# Minibinder substitutions against a YokE-like PH domain

The target was a YokE-like PH domain-containing protein from Bacillales.

Target sequence: MYLIAEHPYVKVQREVNSVEQVNIEHERVIYLYNDRIVTQHRVFSIEDVLDLSYRAIGGEGGLLYLHTTGGLYTYTVKTSPQKFINAFKDYWKK

Starting minibinder: MSEEELMLEEFSAEWEAKPLYREFVENRLPEFERRLREQGMDEEDAAQIAMFREQLRRQRAAAG

The two are predicted to dock like this:
């Protein structure tokens, strides 16, 4: 297996206690390998990936959609993941 | 309109153009949520479900 592309994303985590609610951003990376897509908490075999797409939201960032046989996963990105998506589609022709 | 409203409208337009995503949001959310709960649904998973439900609500309001 070898790395084809990668893109940074953030995970926003809401922490709640009896007094307050706060948002914490964790910096993460999504990786495209020749046979899988790897995130912090999930690995997707490439044959299970049905589509990748991106929706810009208010400027430079937006949502990266990973549609799989097991569900639709979203990743908050702060820069356009179009190069990542193009790499996937060029490599696997989707 | 606010940035939140603009963001949701852009989100809705993408889904209208991609029937696969629309079908997922309209028909497959309960199954997806059930699968996540079986795997140990975390806060990120819950946020994803909430976003999809809001998208569905917005789509239905826009349709009529």
């Amino acid at each position: 297996m070898y790395l084809i592309a990668e893109h940074p994303y953030v995970k926003v985590q809401r922490e709640v206690n009896s007094v307050e609610q706060v948002n914490i951003e964790h910096e993460r990376v999504i990786y495209l390998y020749n046979d899988r897509i790897v995130t912090q908490h999930r690995v997707f075999s490439i044959e299970d990936v049905l589509d990748l797409s991106y929706r810009a939201i208010g400027g430079e960032g937006g949502l990266l959609y990973l549609h799989t046989t097991g569900g639709l996963y979203t990743y908050t990105v702060k820069t356009s993941p179009q190069k990542f998506i193009n790499a996937f589609k060029d490599y696997w022709k989707k | 309109m606010s940035e939140e409203e603009l963001m949701l409208e852009e989100f809705s337009a993408e889904w209208e153009a991609k029937p696969l995503y629309r079908e997922f949001v309209e028909n497959r959310l309960p199954e997806f949520e059930r699968r996540l709960r079986e795997q140990g649904m975390d806060e990120e998973d819950a946020a994803q479900i909430a976003m999809f439900r809001e998208q569905l609500r917005r789509q239905r309001a826009a349709a009529g």

All structures and outcomes were computed rather than measured, with each effect judged by comparing predicted interfaces.

## Helices 1 and 2 against the target's strands

Round 1 made R35E in binder helix 2, which was computed to be unfavorable. Neither this variant nor the start could be placed reliably on the target, so no contact explained the cost of reversing the charge. The start remained the working design.

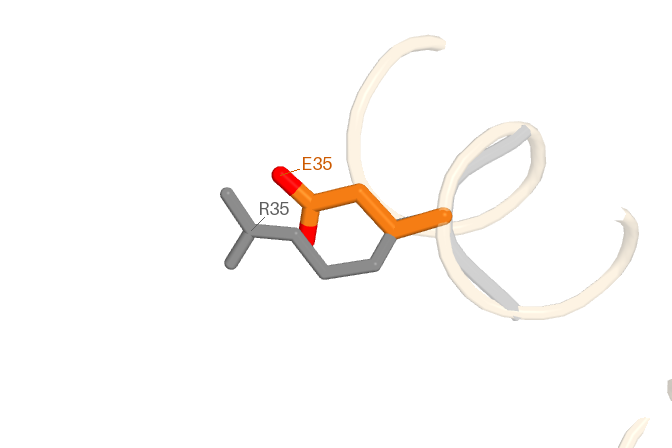
R35E, with the old side chain gray and the new one orange; target residues, otherwise blue, are too distant to be drawn. These views use one predicted model apiece and draw its polar contacts as dashes; the description keeps to bonds found in a majority of the models.

In round 2, Y21F in helix 2 was predicted to boost binding greatly. The binder now took a well-defined position, with F21 against target Y65 and L72. Only a hydroxyl had been removed, suggesting that this patch suited an aromatic ring but not a buried polar group. Y21F entered the working design.

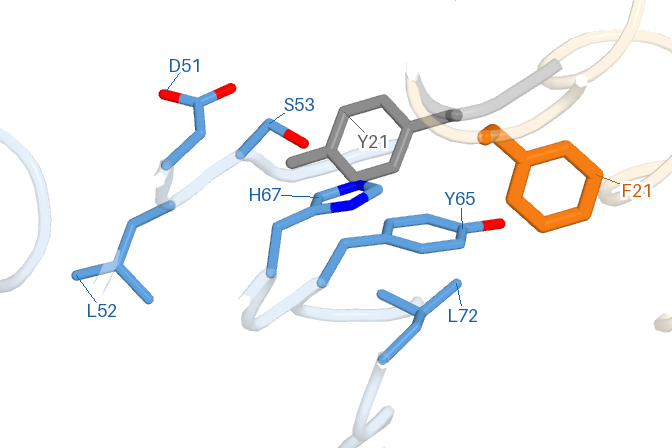
Y21F among target D51, L52, S53, Y65, H67 and L72.

Round 3 tried A13E in helix 1, and it was expected to reduce affinity sharply. A13 had rested against target R55, whereas the variant had no dependable placement. Although glutamate can pair with arginine, a small side chain apparently fitted better here.

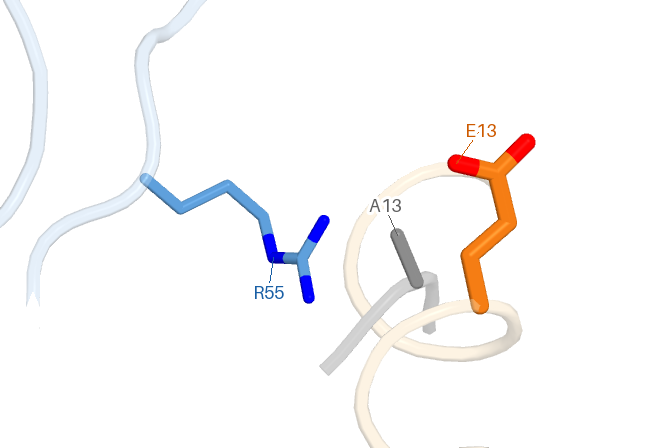
A13E beside target R55.

F32W, in helix 2, was computed to be strongly unfavorable in round 4. F32 had lain over target G71 and Y73, and with tryptophan the binding mode became uncertain. Glycine leaves a shallow space on a strand, perhaps enough for a phenyl ring but not an indole.

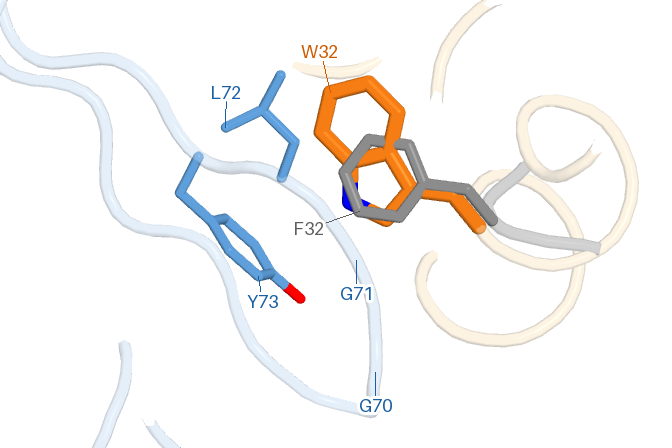
F32W with target G70, G71, L72 and Y73.

Round 5 made F21V, which was predicted to diminish binding severely. Without the ring that had met target Y65 and L72, no convincing complex formed. Valine was probably too short, so this position seemed to need both the reach and the nonpolar edge of phenylalanine.

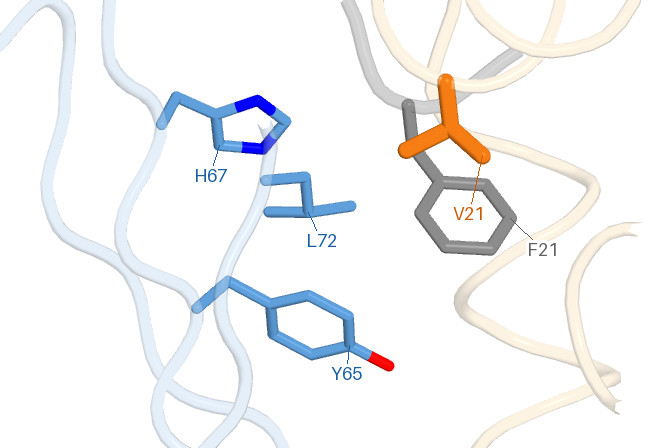
F21V near target Y65, H67 and L72.

## Helix 1 around target R55 and Y65

In round 6, E10I was expected to reduce affinity. Binder E10 had touched target R55, I57, L63 and Y65, forming a salt bridge to R55 and a hydrogen bond to Y65. Isoleucine lost the polar bonds and the L63 contact. Binder F11 also left target L63, and binder A13 left target R55, suggesting that the bulky, branched residue disturbed how the helix sat.

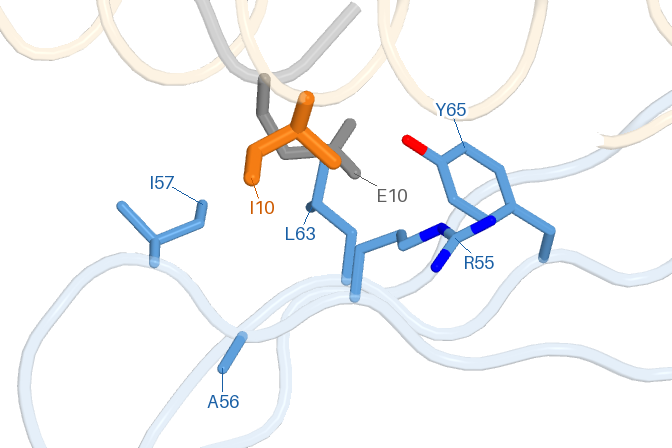
E10I with target R55, A56, I57, L63 and Y65.

Round 7's E14W was computed to be highly unfavorable. Binder E14 had formed a salt bridge with target R55 and leaned on Y65; tryptophan instead met Y65, H67 and L72, and the binder shifted. New contacts included a salt bridge from binder E9 to target R55, but binder E4, E10 and F11 parted from target R14, I57 and L63, respectively. The large ring probably could not fit the original arrangement.

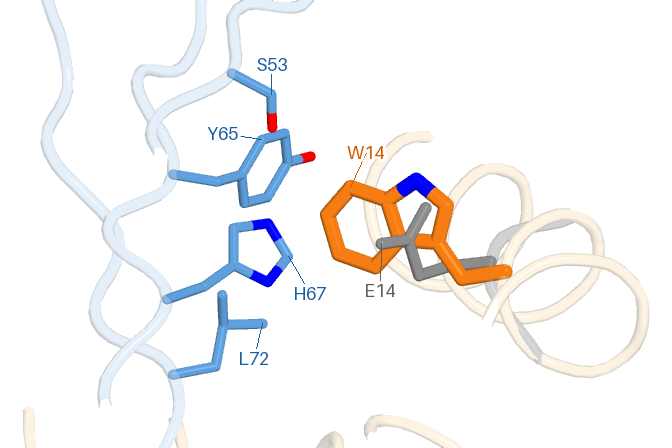
E14W near target S53, Y65, H67 and L72.

Round 8 combined M7I/F11W and was predicted to diminish binding greatly. Both original residues had touched target L63, with F11 also reaching Y65, and the variant lacked a reliable position. Either branching or added bulk might have spoiled this hydrophobic patch, but their effects could not be separated.

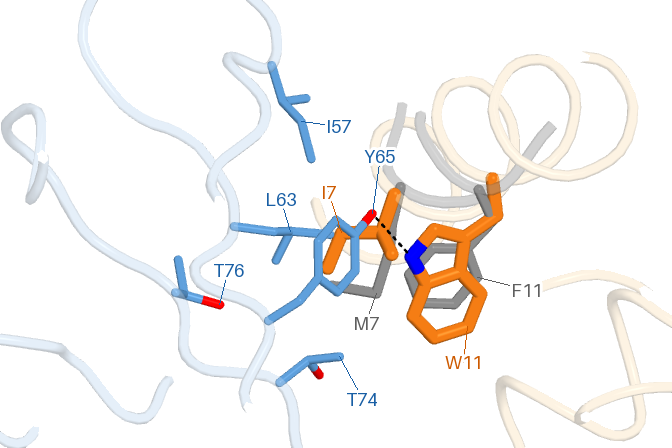
M7I/F11W with target I57, L63, Y65, T74 and T76.

## The flanks of the interface

In round 9, F32Y/E44Q was expected to reduce affinity steeply. Binder F32 had covered target G71 and Y73, while E44 in helix 3 had lain against target K11. The variant's placement was unresolved. Adding a hydroxyl to the ring or removing a negative charge beside lysine could each have been responsible.

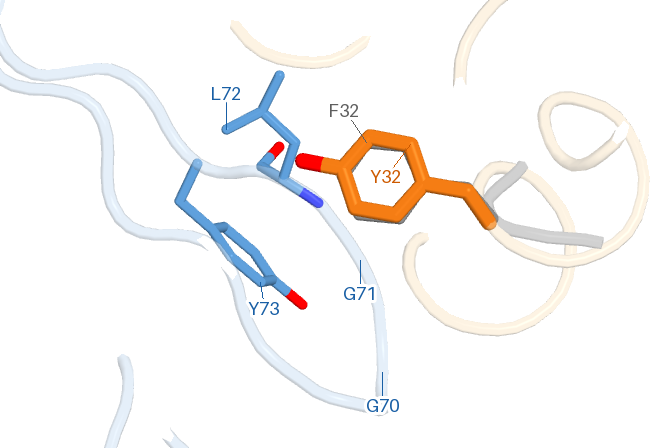
F32Y beside target G70, G71, L72 and Y73.

L20E in helix 2, the substitution of round 10, was computed to be very unfavorable. Leucine had nestled against target H67, and with glutamate the complex became ill-defined. A likely reason was the exchange of nonpolar packing for a negative charge near target D51.

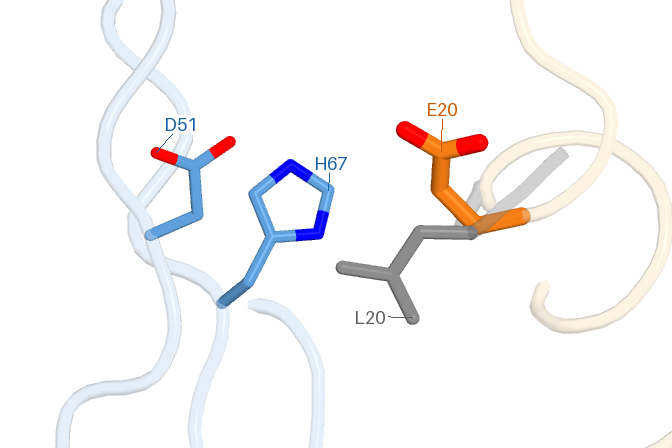
L20E near target D51 and H67.

Round 11 made L6Y in helix 1, leaving predicted binding essentially unchanged. Leucine had packed against target I57, which tyrosine only grazed. The position seemed tolerant of a looser contact, and the working design kept L6.

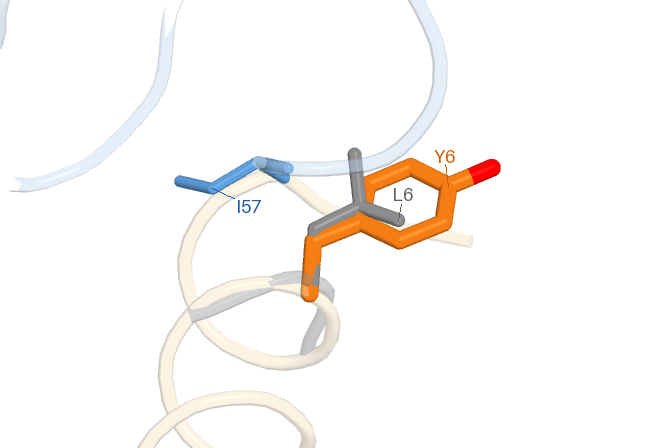
L6Y beside target I57.

In round 12, K18T/F32V was predicted to diminish binding drastically. K18, in the binder's loop, had only brushed target S53, whereas F32 had sat on G71 and Y73. No trustworthy arrangement remained. Losing the ring was a plausible cause, although the loop substitution could also have contributed.

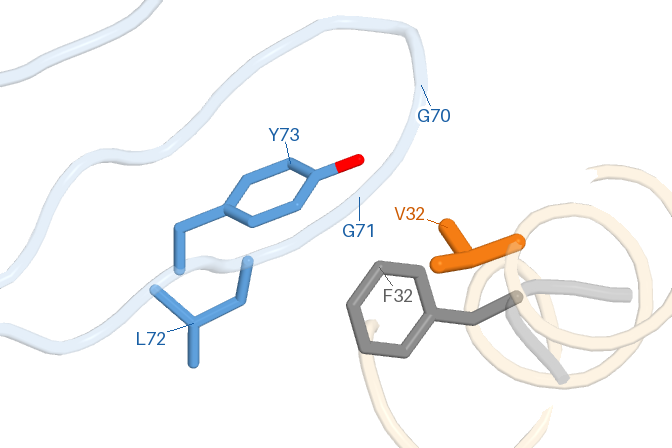
F32V with target G70, G71, L72 and Y73.

## Helix 1, the loop and the adjoining part of helix 2

Round 13 paired E10V/K18N, which was computed to be favorable. Valine kept the packing against target R55, I57, L63 and Y65 without glutamate's polar bonds, while N18 hydrogen-bonded to target D51 and H67. Binder E14 gained a hydrogen bond to target H67, and binder R35 lost its bond to the target T69 backbone. Asparagine's short amide, both donor and acceptor, appeared well matched to this polar patch, though this round alone could not assign credit. Both substitutions joined the working design.

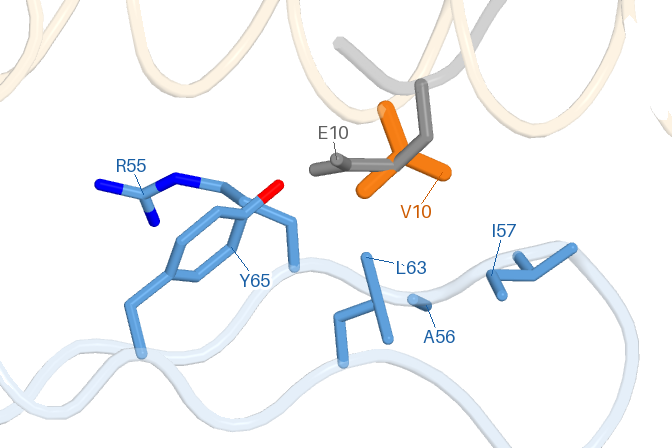
E10V among target R55, A56, I57, L63 and Y65.

Round 14's reversion, V10E, was computed to be about neutral. Glutamate touched target R55, I57 and L63 without recovering its earlier polar bonds or touching Y65, and binder M7 lost contact with target L63. Because this variant retained N18 and fared about as well, K18N probably accounted for the previous gain. V10 stayed.

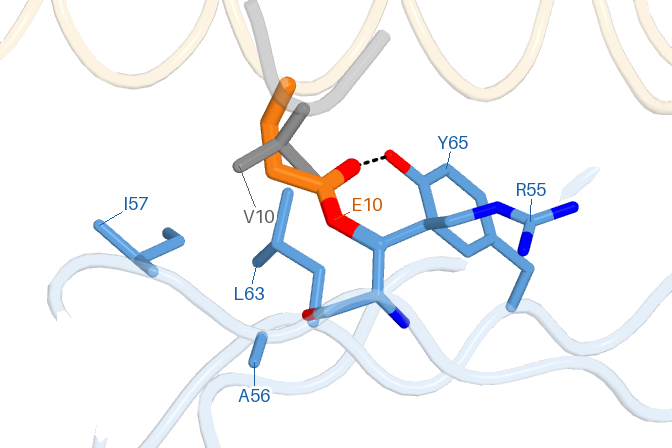
V10E with target R55, A56, I57, L63 and Y65.

In round 15, E14I in helix 1 was expected to reduce affinity greatly. E14 had hydrogen-bonded to target S53 and H67, paired with R55 and rested on Y65. Isoleucine could supply none of those polar bonds, and the binder's position became uncertain. Together with E14W, this suggested that hydrophobic bulk could not replace the carboxylate.

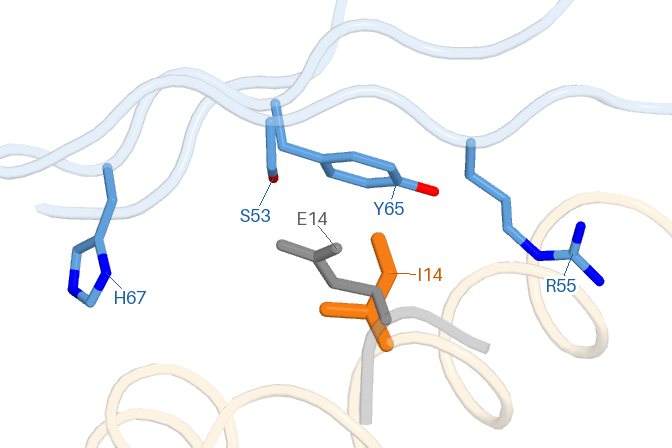
E14I near target S53, R55, Y65 and H67.

F24N in helix 2 was predicted to diminish binding markedly in round 16. The ring had covered target G71 and L72, and the variant found no clear docking position. A small polar amide was probably a poor cover for that nonpolar surface.

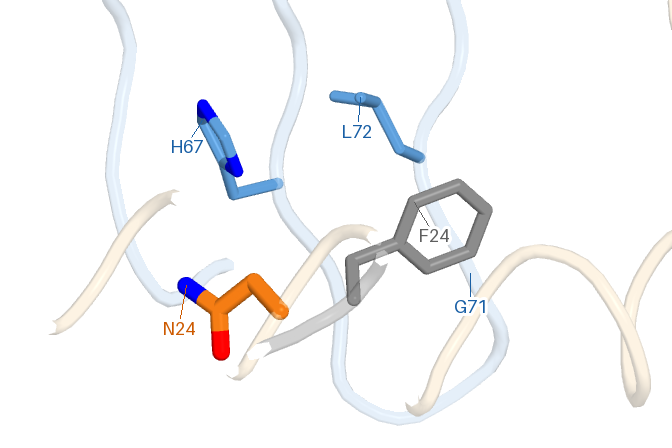
F24N beside target H67, G71 and L72.

Round 17 made V10A in helix 1, which was expected to enhance affinity. Of valine's packing partners, alanine kept only target I57, but a hydrogen bond formed between its backbone and target Y65. With isoleucine unfavorable and valine and glutamate about equal, a smaller side chain may have let the helix settle closer. A10 was carried forward.

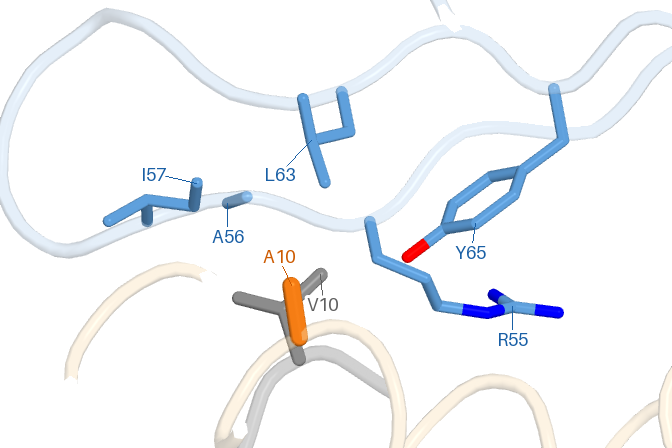
V10A among target R55, A56, I57, L63 and Y65.

## The whole interface

The best design overall carried E10A/K18N/Y21F. It had a confidently modelled interface and was predicted to bind far better than the start.

Final sequence: MSEEELMLEAFSAEWEANPLFREFVENRLPEFERRLREQGMDEEDAAQIAMFREQLRRQRAAAG

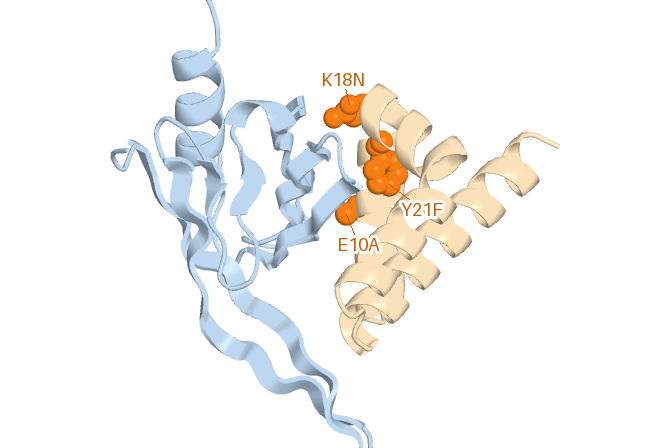
The final complex, with the target pale blue, the binder pale orange and the side chains of E10A/K18N/Y21F as orange spheres.

The predictions favored nonpolar cover for the target's strands: binder F21 on Y65, H67 and L72, F24 on G71 and L72, F32 on G71 and Y73, and L20 on L50 and H67. Binder M7 and F11 covered target L63, though they were only tested together. Helix 3 added contacts never tested individually, including salt bridges from E44 and D45 to target K11 and R42.

Beside that surface, the predictions favored glutamate at binder position 14 for target S53, R55 and H67, and probably asparagine at 18 for target D51 and H67. Alanine was preferred at 10 and 13, where helix 1 passed target I57 and R55.

On the binder, they disfavored a hydroxyl or a short side chain at 21, tryptophan at 32, isoleucine at 10, hydrophobic replacements at 14, a small polar residue at 24, and glutamate at 13, 20 or 35.